User: The target is a DNA-binding protein from Methylomonas: MPVLSTVNQFTDKHQAFTKGGLRALIFNENSNGLAKAGAVVRLGRKVLIDEAKFFAWVESQNAGAA
The starting minibinder is: SKSKREILLEKIELMVEEAEKLKLKKESNREERRNIVALLKKVLASPENYSTKEIEKIDQLGIGFLYDIADDDAPELKAFLKEFDRRF

In silico complex, binder last:
């Protein structure tokens, strides 16, 4: 398993993302493809981001724009 | 006995009360608290505008926020979350 991060840890490392923006992406994970990408890992009630899968998902959103 | 919907609304009410008490050191957490609490209060003010499934998702968002700040900014919240989790 590569890097798993909380929203706070993720946004501390990747300051292009805000906490609110990232929580909104997670909130809509079942409709925006994020869940399908496997980027959101739930451990009990903790919500973690698989960083590699998250950025792969970001890349896929941009490839569609081309 | 209480319905799933009534339980979720009770959870949201308790999360608002606890979130508003916290002394958060990071401005980004205070700003996020304002946004999260505003959403939770909007649900409480007009619950008829939300399905039970929508309330469940909003409850999960509120809980996720509290867990994150318990690790990041407000360790005293861990006791609340332990009791909250035991109760619900």
């Amino acid at each position: 398993m590569p890097v798993l991060s909380t929203v706070n840890q993720f946004t501390d490392k990747h300051q292009a993302f805000t906490k609110g923006g990232l929580r909104a992406l997670i909130f809509n994970e079942n409709s925006n493809g994020l869940a399908k990408a496997g980027a959101v890992v739930r451990l009990g009630r903790k919500v973690l981001i698989d960083e590699a899968k998250f950025f792969a998902w970001v890349e896929s959103q941009n490839a569609g724009a081309a | 006995s209480k319905s799933k919907r009534e339980i979720l609304l009770e959870k949201i009410e308790l999360m608002v009360e606890e979130a508003e008490k916290l002394k958060l050191k990071k401005e980004s957490n205070r700003e996020e608290r304002r946004n999260i609490v505003a959403l939770l209060k909007k649900v409480l003010a007009s619950p008829e505008n939300y399905s039970t499934k929508e309330i469940e998702k909003i409850d999960q968002l509120g809980i996720g926020f509290l867990y994150d700040i318990a690790d990041d900014d407000a360790p005293e919240l861990k006791a609340f979350l332990k009791e909250f989790d035991r109760r619900f």

Expert: All structures and outcomes here are computed predictions, untested by experiment.

User: Would swapping the starting binder for the Lys57Tyr mutant improve our hit?

Expert: No, a setback is predicted. An aromatic ring replaces a positive charge in binder helix 3, but neither version is placed reliably on the target, so contacts cannot explain why.

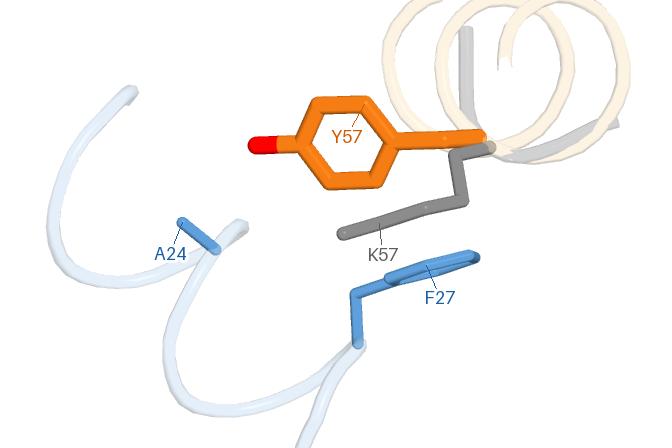
Lys57Tyr near target Ala24 and Phe27, with the old binder overlaid on the new pose (old side chain gray, new orange, target residues blue). Only one of the repeated predictions is pictured each time, with dashes for its possible hydrogen bonds; the text goes by what most predictions agree on, which may be fewer bonds.

User: Is Leu39Lys+Lys57Gln+Lys82Glu a stronger or weaker binder than the parent sequence?

Expert: A weaker one, by prediction. The mutations alter charges in helices 2, 3 and 4, and the binding mode remains uncertain.

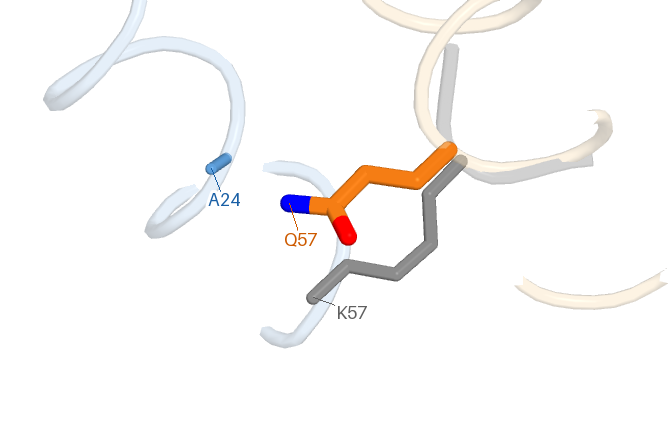
Lys57Gln near target Ala24, with the old binder overlaid on the new pose.

User: With Asp68Met, would the complex be more or less stable?

Expert: Less stable, as modelled. Helix 3 trades an acid for a hydrophobic side chain without finding a convincing fit.

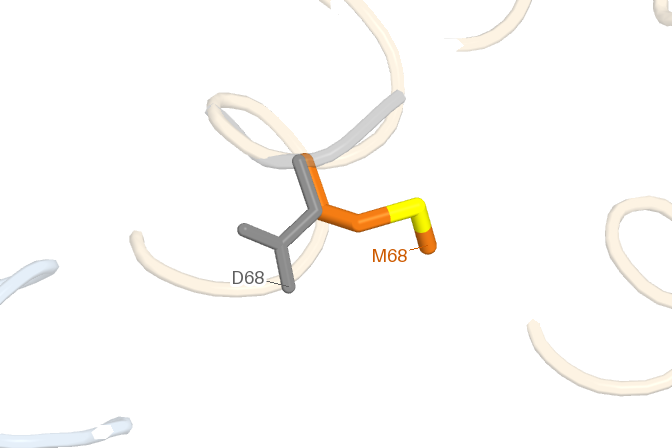
Asp68Met, with the old binder overlaid on the new pose.

User: Does Asp85Glu improve recognition of the target?

Expert: No, predicted recognition worsens. This helix 4 acid grows by one carbon, but the docking is too uncertain to suggest a cause.

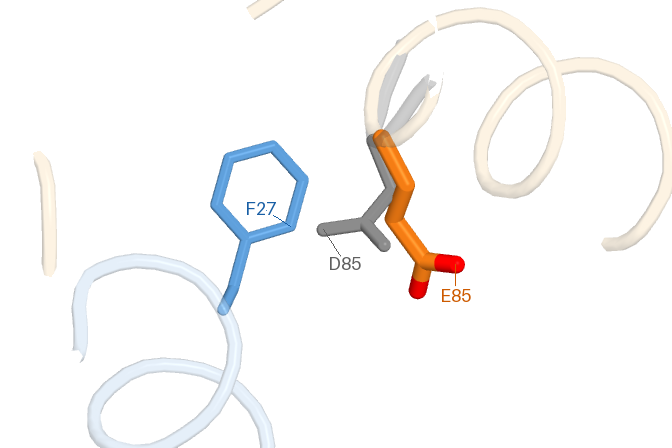
Asp85Glu near target Phe27, with the old binder overlaid on the new pose.

User: Would Tyr67His outcompete the parent sequence?

Expert: No, it is expected to lose. Helix 3 gets a smaller, more polar ring, and the interface stays unresolved.

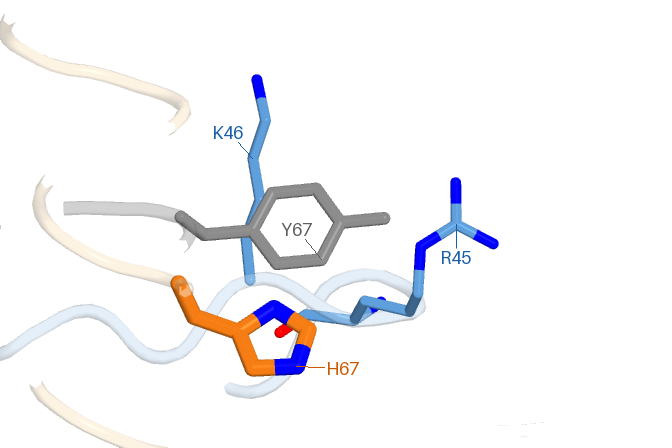
Tyr67His with target Arg45 and Lys46.

User: Would switching to Asp72Thr improve our hit?

Expert: No, the prediction is a setback. Removing this helix 3 charge yields no trustworthy contacts to interpret. The starting binder remains the parent sequence.

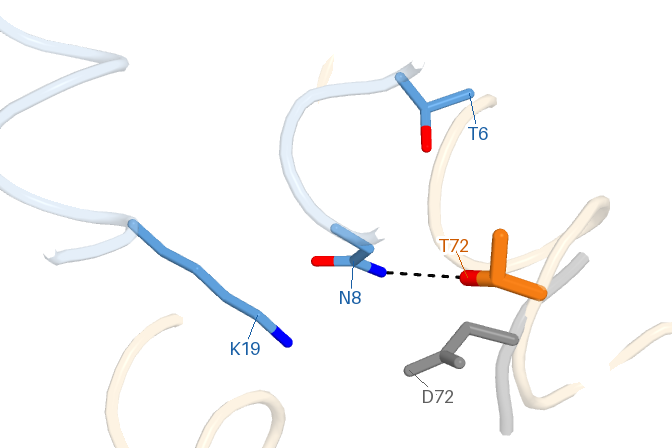
Asp72Thr with target Thr6, Asn8 and Lys19.

User: Which better describes Gly64Glu, a stronger binder or a weaker one?

Expert: A far stronger one, by prediction. The binder now has a defined placement, with Glu64 in helix 3 forming a salt bridge to target Arg42 and resting against target Val47. Glycine has no side chain for either contact, so glutamate probably supplies an anchor on this basic surface, and it may also steady the helix. This mutant becomes the parent sequence.

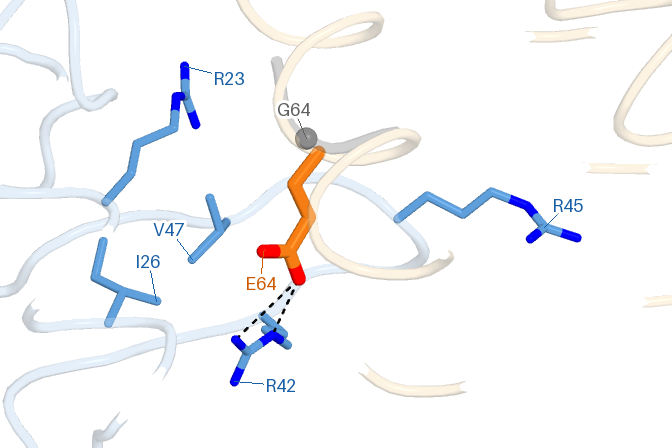
Gly64Glu with target Arg23, Ile26, Arg42, Arg45 and Val47.

User: Would Gln60Glu+Tyr67Phe+Phe88Met make the complex more or less stable?

Expert: Much less stable, as computed. In the parent sequence, Tyr67 of helix 3 lies against target Arg45 and Lys46, Gln60 grazes target Arg42, and the terminal Phe88 brushes target Arg45. The mutant no longer docks reliably. Losing the tyrosine hydroxyl could matter, but the three effects cannot be separated.

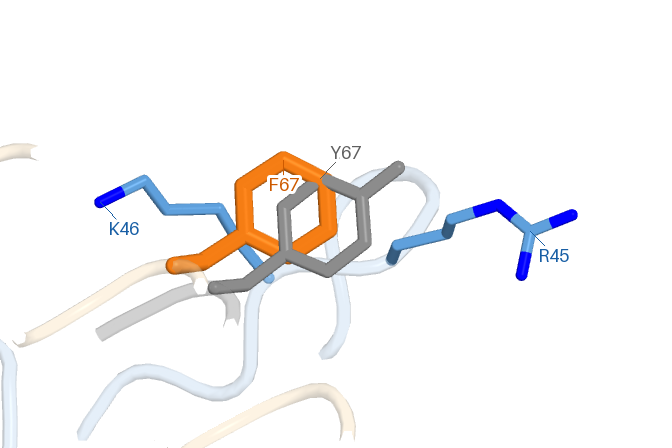
Tyr67Phe with target Arg45 and Lys46.

User: Does Ile63Leu confer better recognition?

Expert: No, modelled recognition worsens. Either side chain in helix 3 contacts target Arg45, but with leucine, binder Tyr67 loses its packing against target Lys46. Moving the side chain's branch point may disturb the neighboring fit.

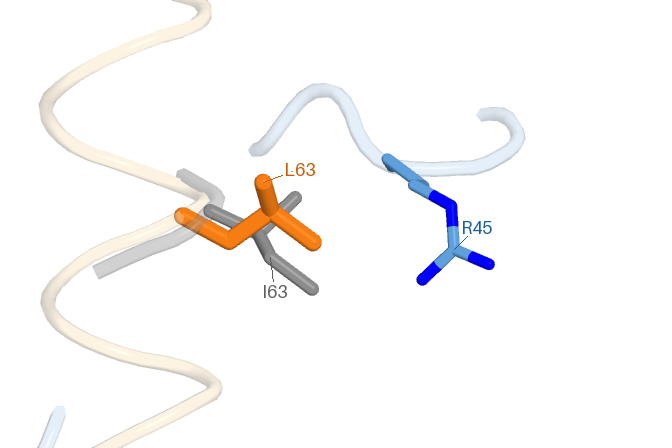
Ile63Leu with target Arg45.

User: Would Lys26Arg outcompete the parent sequence for the target?

Expert: Yes, it is predicted to. Lysine in this binder loop only skims target Asp12 and Lys19, whereas arginine forms a salt bridge with Asp12. Its longer reach and broad charged group seem to outweigh sitting near the positive Lys19. The mutation joins Gly64Glu in the parent sequence.

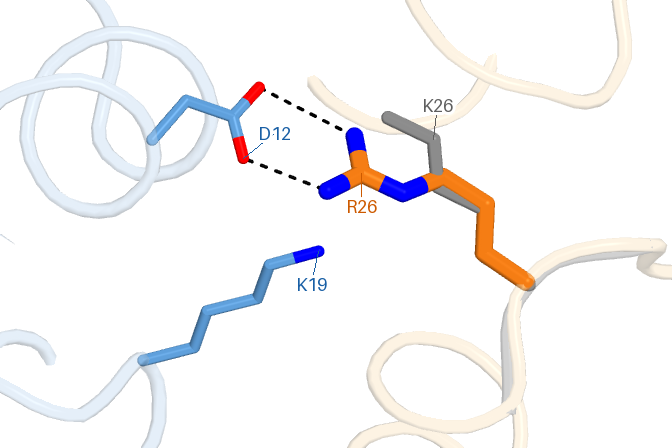
Lys26Arg with target Asp12 and Lys19.

User: Would adopting Lys57Ser improve our hit?

Expert: No, a large setback is predicted. Binder Lys57 lies against target Phe27 and hydrogen-bonds to its backbone. Serine keeps some packing but loses the bond, probably because it is too short.

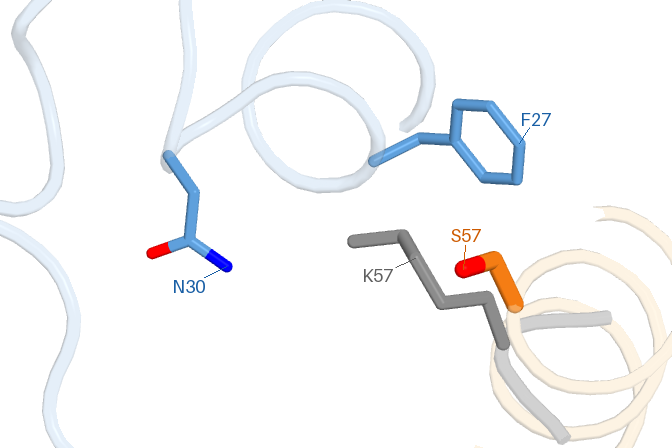
Lys57Ser with target Phe27 and Asn30.

User: Is Lys11Met+Gln60Arg+Gly62Ala stronger or weaker than the parent sequence?

Expert: Stronger, as modelled. In helix 1, Lys11 holds a positive charge near target Arg45, while neutral Met11 just brushes it, which may relieve repulsion. In helix 3, Arg60 packs against target Arg42 more fully than glutamine does, despite their like charges. Position 62 makes no lasting target contact either way, though alanine may stiffen the helix. No single mutation can be credited, and all three enter the parent sequence.

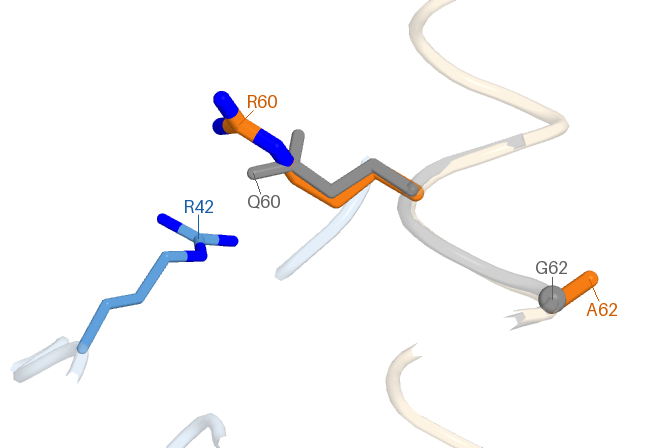
Gln60Arg and Gly62Ala with target Arg42.

User: If Arg26Lys+Arg60Glu+Glu64Asp went in, would the complex be more or less stable?

Expert: Far less stable, by prediction. Binder residue 26 loses its salt bridge to target Asp12. Glu60 now pairs with target Arg42, while the shorter Asp64 switches to target Arg23 and hydrogen-bonds to the backbone of target Val47, still packing there. Elsewhere, binder Asp68 gains contact with target Asn8, and binder Phe88 a backbone hydrogen bond to target Arg45. The new contacts apparently cannot replace the original pairings, although no one mutation can be blamed.

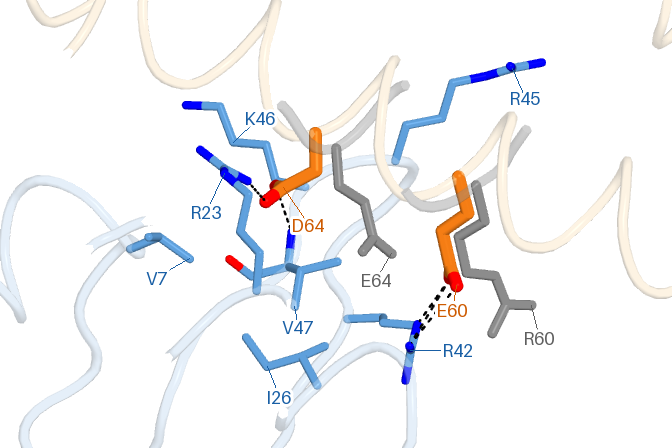
Glu64Asp and Arg60Glu with target residues including Arg23, Arg42 and Val47.

User: Does Tyr67Glu improve recognition?

Expert: No, recognition is expected to worsen. Glutamate keeps the contact with target Arg45 but loses that with target Lys46, and forms a salt bridge with neither. Tyrosine's broad ring seems to suit these long side chains better than an opposite charge does.

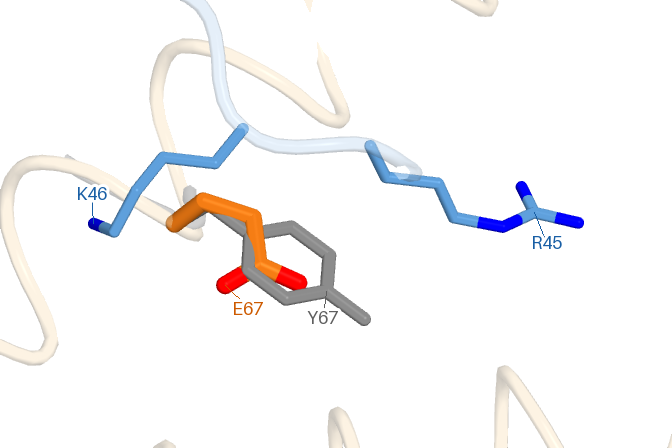
Tyr67Glu with target Arg45 and Lys46.

User: Would Glu32Arg+Arg60Phe+Asp72Ser outcompete the parent sequence?

Expert: No, it is predicted to lose by a wide margin. In the parent sequence, Glu32 of helix 2 forms a salt bridge with target Arg23, Arg60 leans on target Arg42, and Asp72 touches target Asn8, close to target Asp12. The mutant has no dependable placement. Arginine at 32 could repel target Arg23, but the other mutations may contribute too.

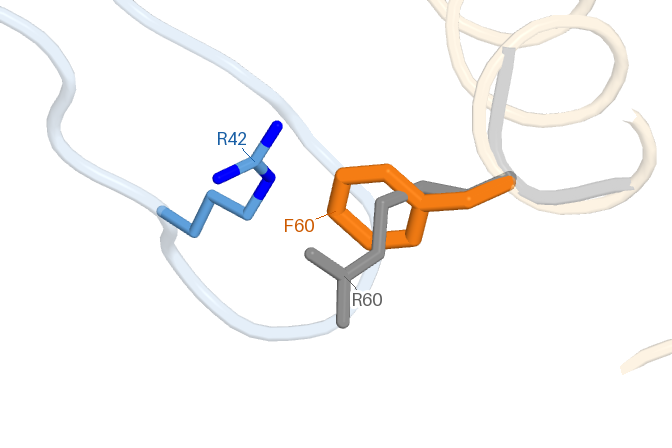
Arg60Phe near target Arg42, with the mutant overlaid on the earlier design's pose.

User: Would swapping in Ile12Leu improve our hit?

Expert: No, it is computed to be a lateral change. Neither side chain at this helix 1 position engages the target consistently, and both are similarly hydrophobic. The parent sequence keeps isoleucine.

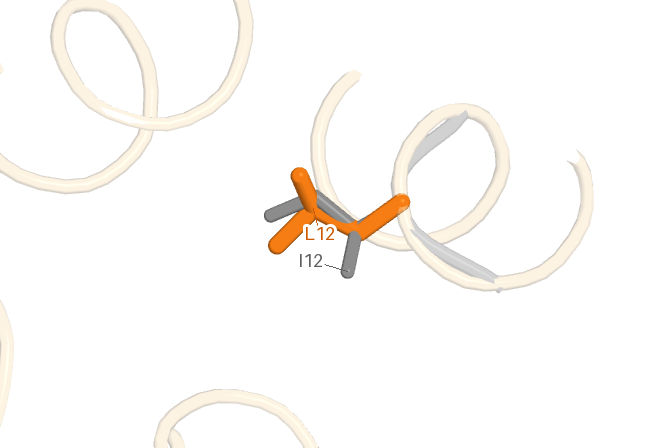
Ile12Leu in the binder.

User: Is Arg26Thr+Lys57Phe+Phe88His a stronger binder or a weaker one?

Expert: A far weaker one, by prediction. In the parent sequence, Arg26 pairs with target Asp12, Lys57 rests on target Phe27, and Phe88 grazes target Arg45. The mutant's binding mode is unresolved. Threonine cannot make the salt bridge, which is one plausible cause among three simultaneous changes.

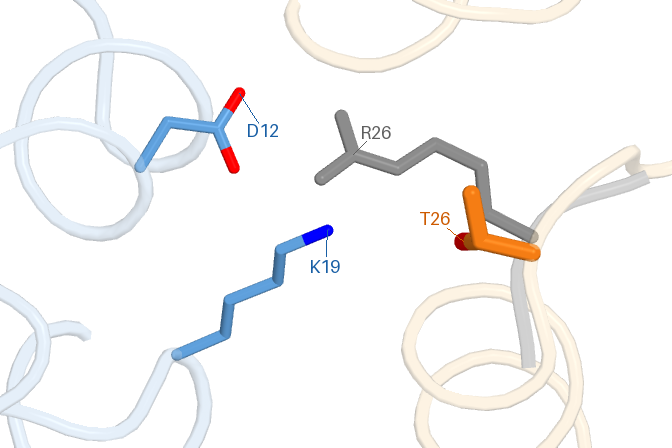
Arg26Thr with target Asp12 and Lys19.

User: Which design comes out best overall?

Expert: Lys11Met+Lys26Arg+Gln60Arg+Gly62Ala+Gly64Glu, which has a confidently modelled interface and is predicted to bind far better than the start. Its sequence is: SKSKREILLEMIELMVEEAEKLKLKRESNREERRNIVALLKKVLASPENYSTKEIEKIDRLAIEFLYDIADDDAPELKAFLKEFDRRF

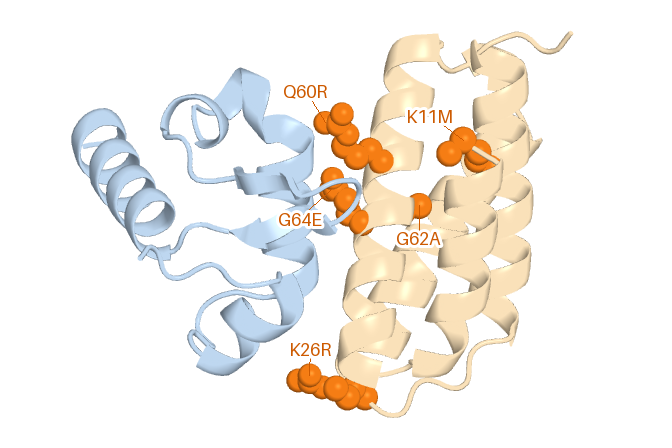
The final complex, with the target pale blue, the binder pale orange and side chains that differ from the start as orange spheres.

User: What does this target want from a binder?

Expert: The predictions favor well-placed acids facing a largely basic surface. The clearest case is binder Glu64, against target Arg42 and Val47. In the final model, binder Glu32 and Asp68 also pair with target Arg23, binder Asp71 with target Lys46, and binder Asp85 with target Arg45. Opposite target Asp12, arginine is favored over lysine at binder position 26, while nearby Ser28 and Asn29 hydrogen-bond to target Lys19.

They also favor close packing along helix 3: a long Lys57, with hydrophobic Ile58 and Leu61, around target Phe27, Ile63 against target Arg45, and Tyr67 across target Arg45 and Lys46. Binder Met11, Arg60 and Ala62 are supported only as a group.

The predictions argue against serine at binder position 57, leucine at 63, glutamate at 67, and combinations that remove or rearrange established salt bridges. Even on this basic surface, an added acid can be a poor trade for a side chain that already packs well.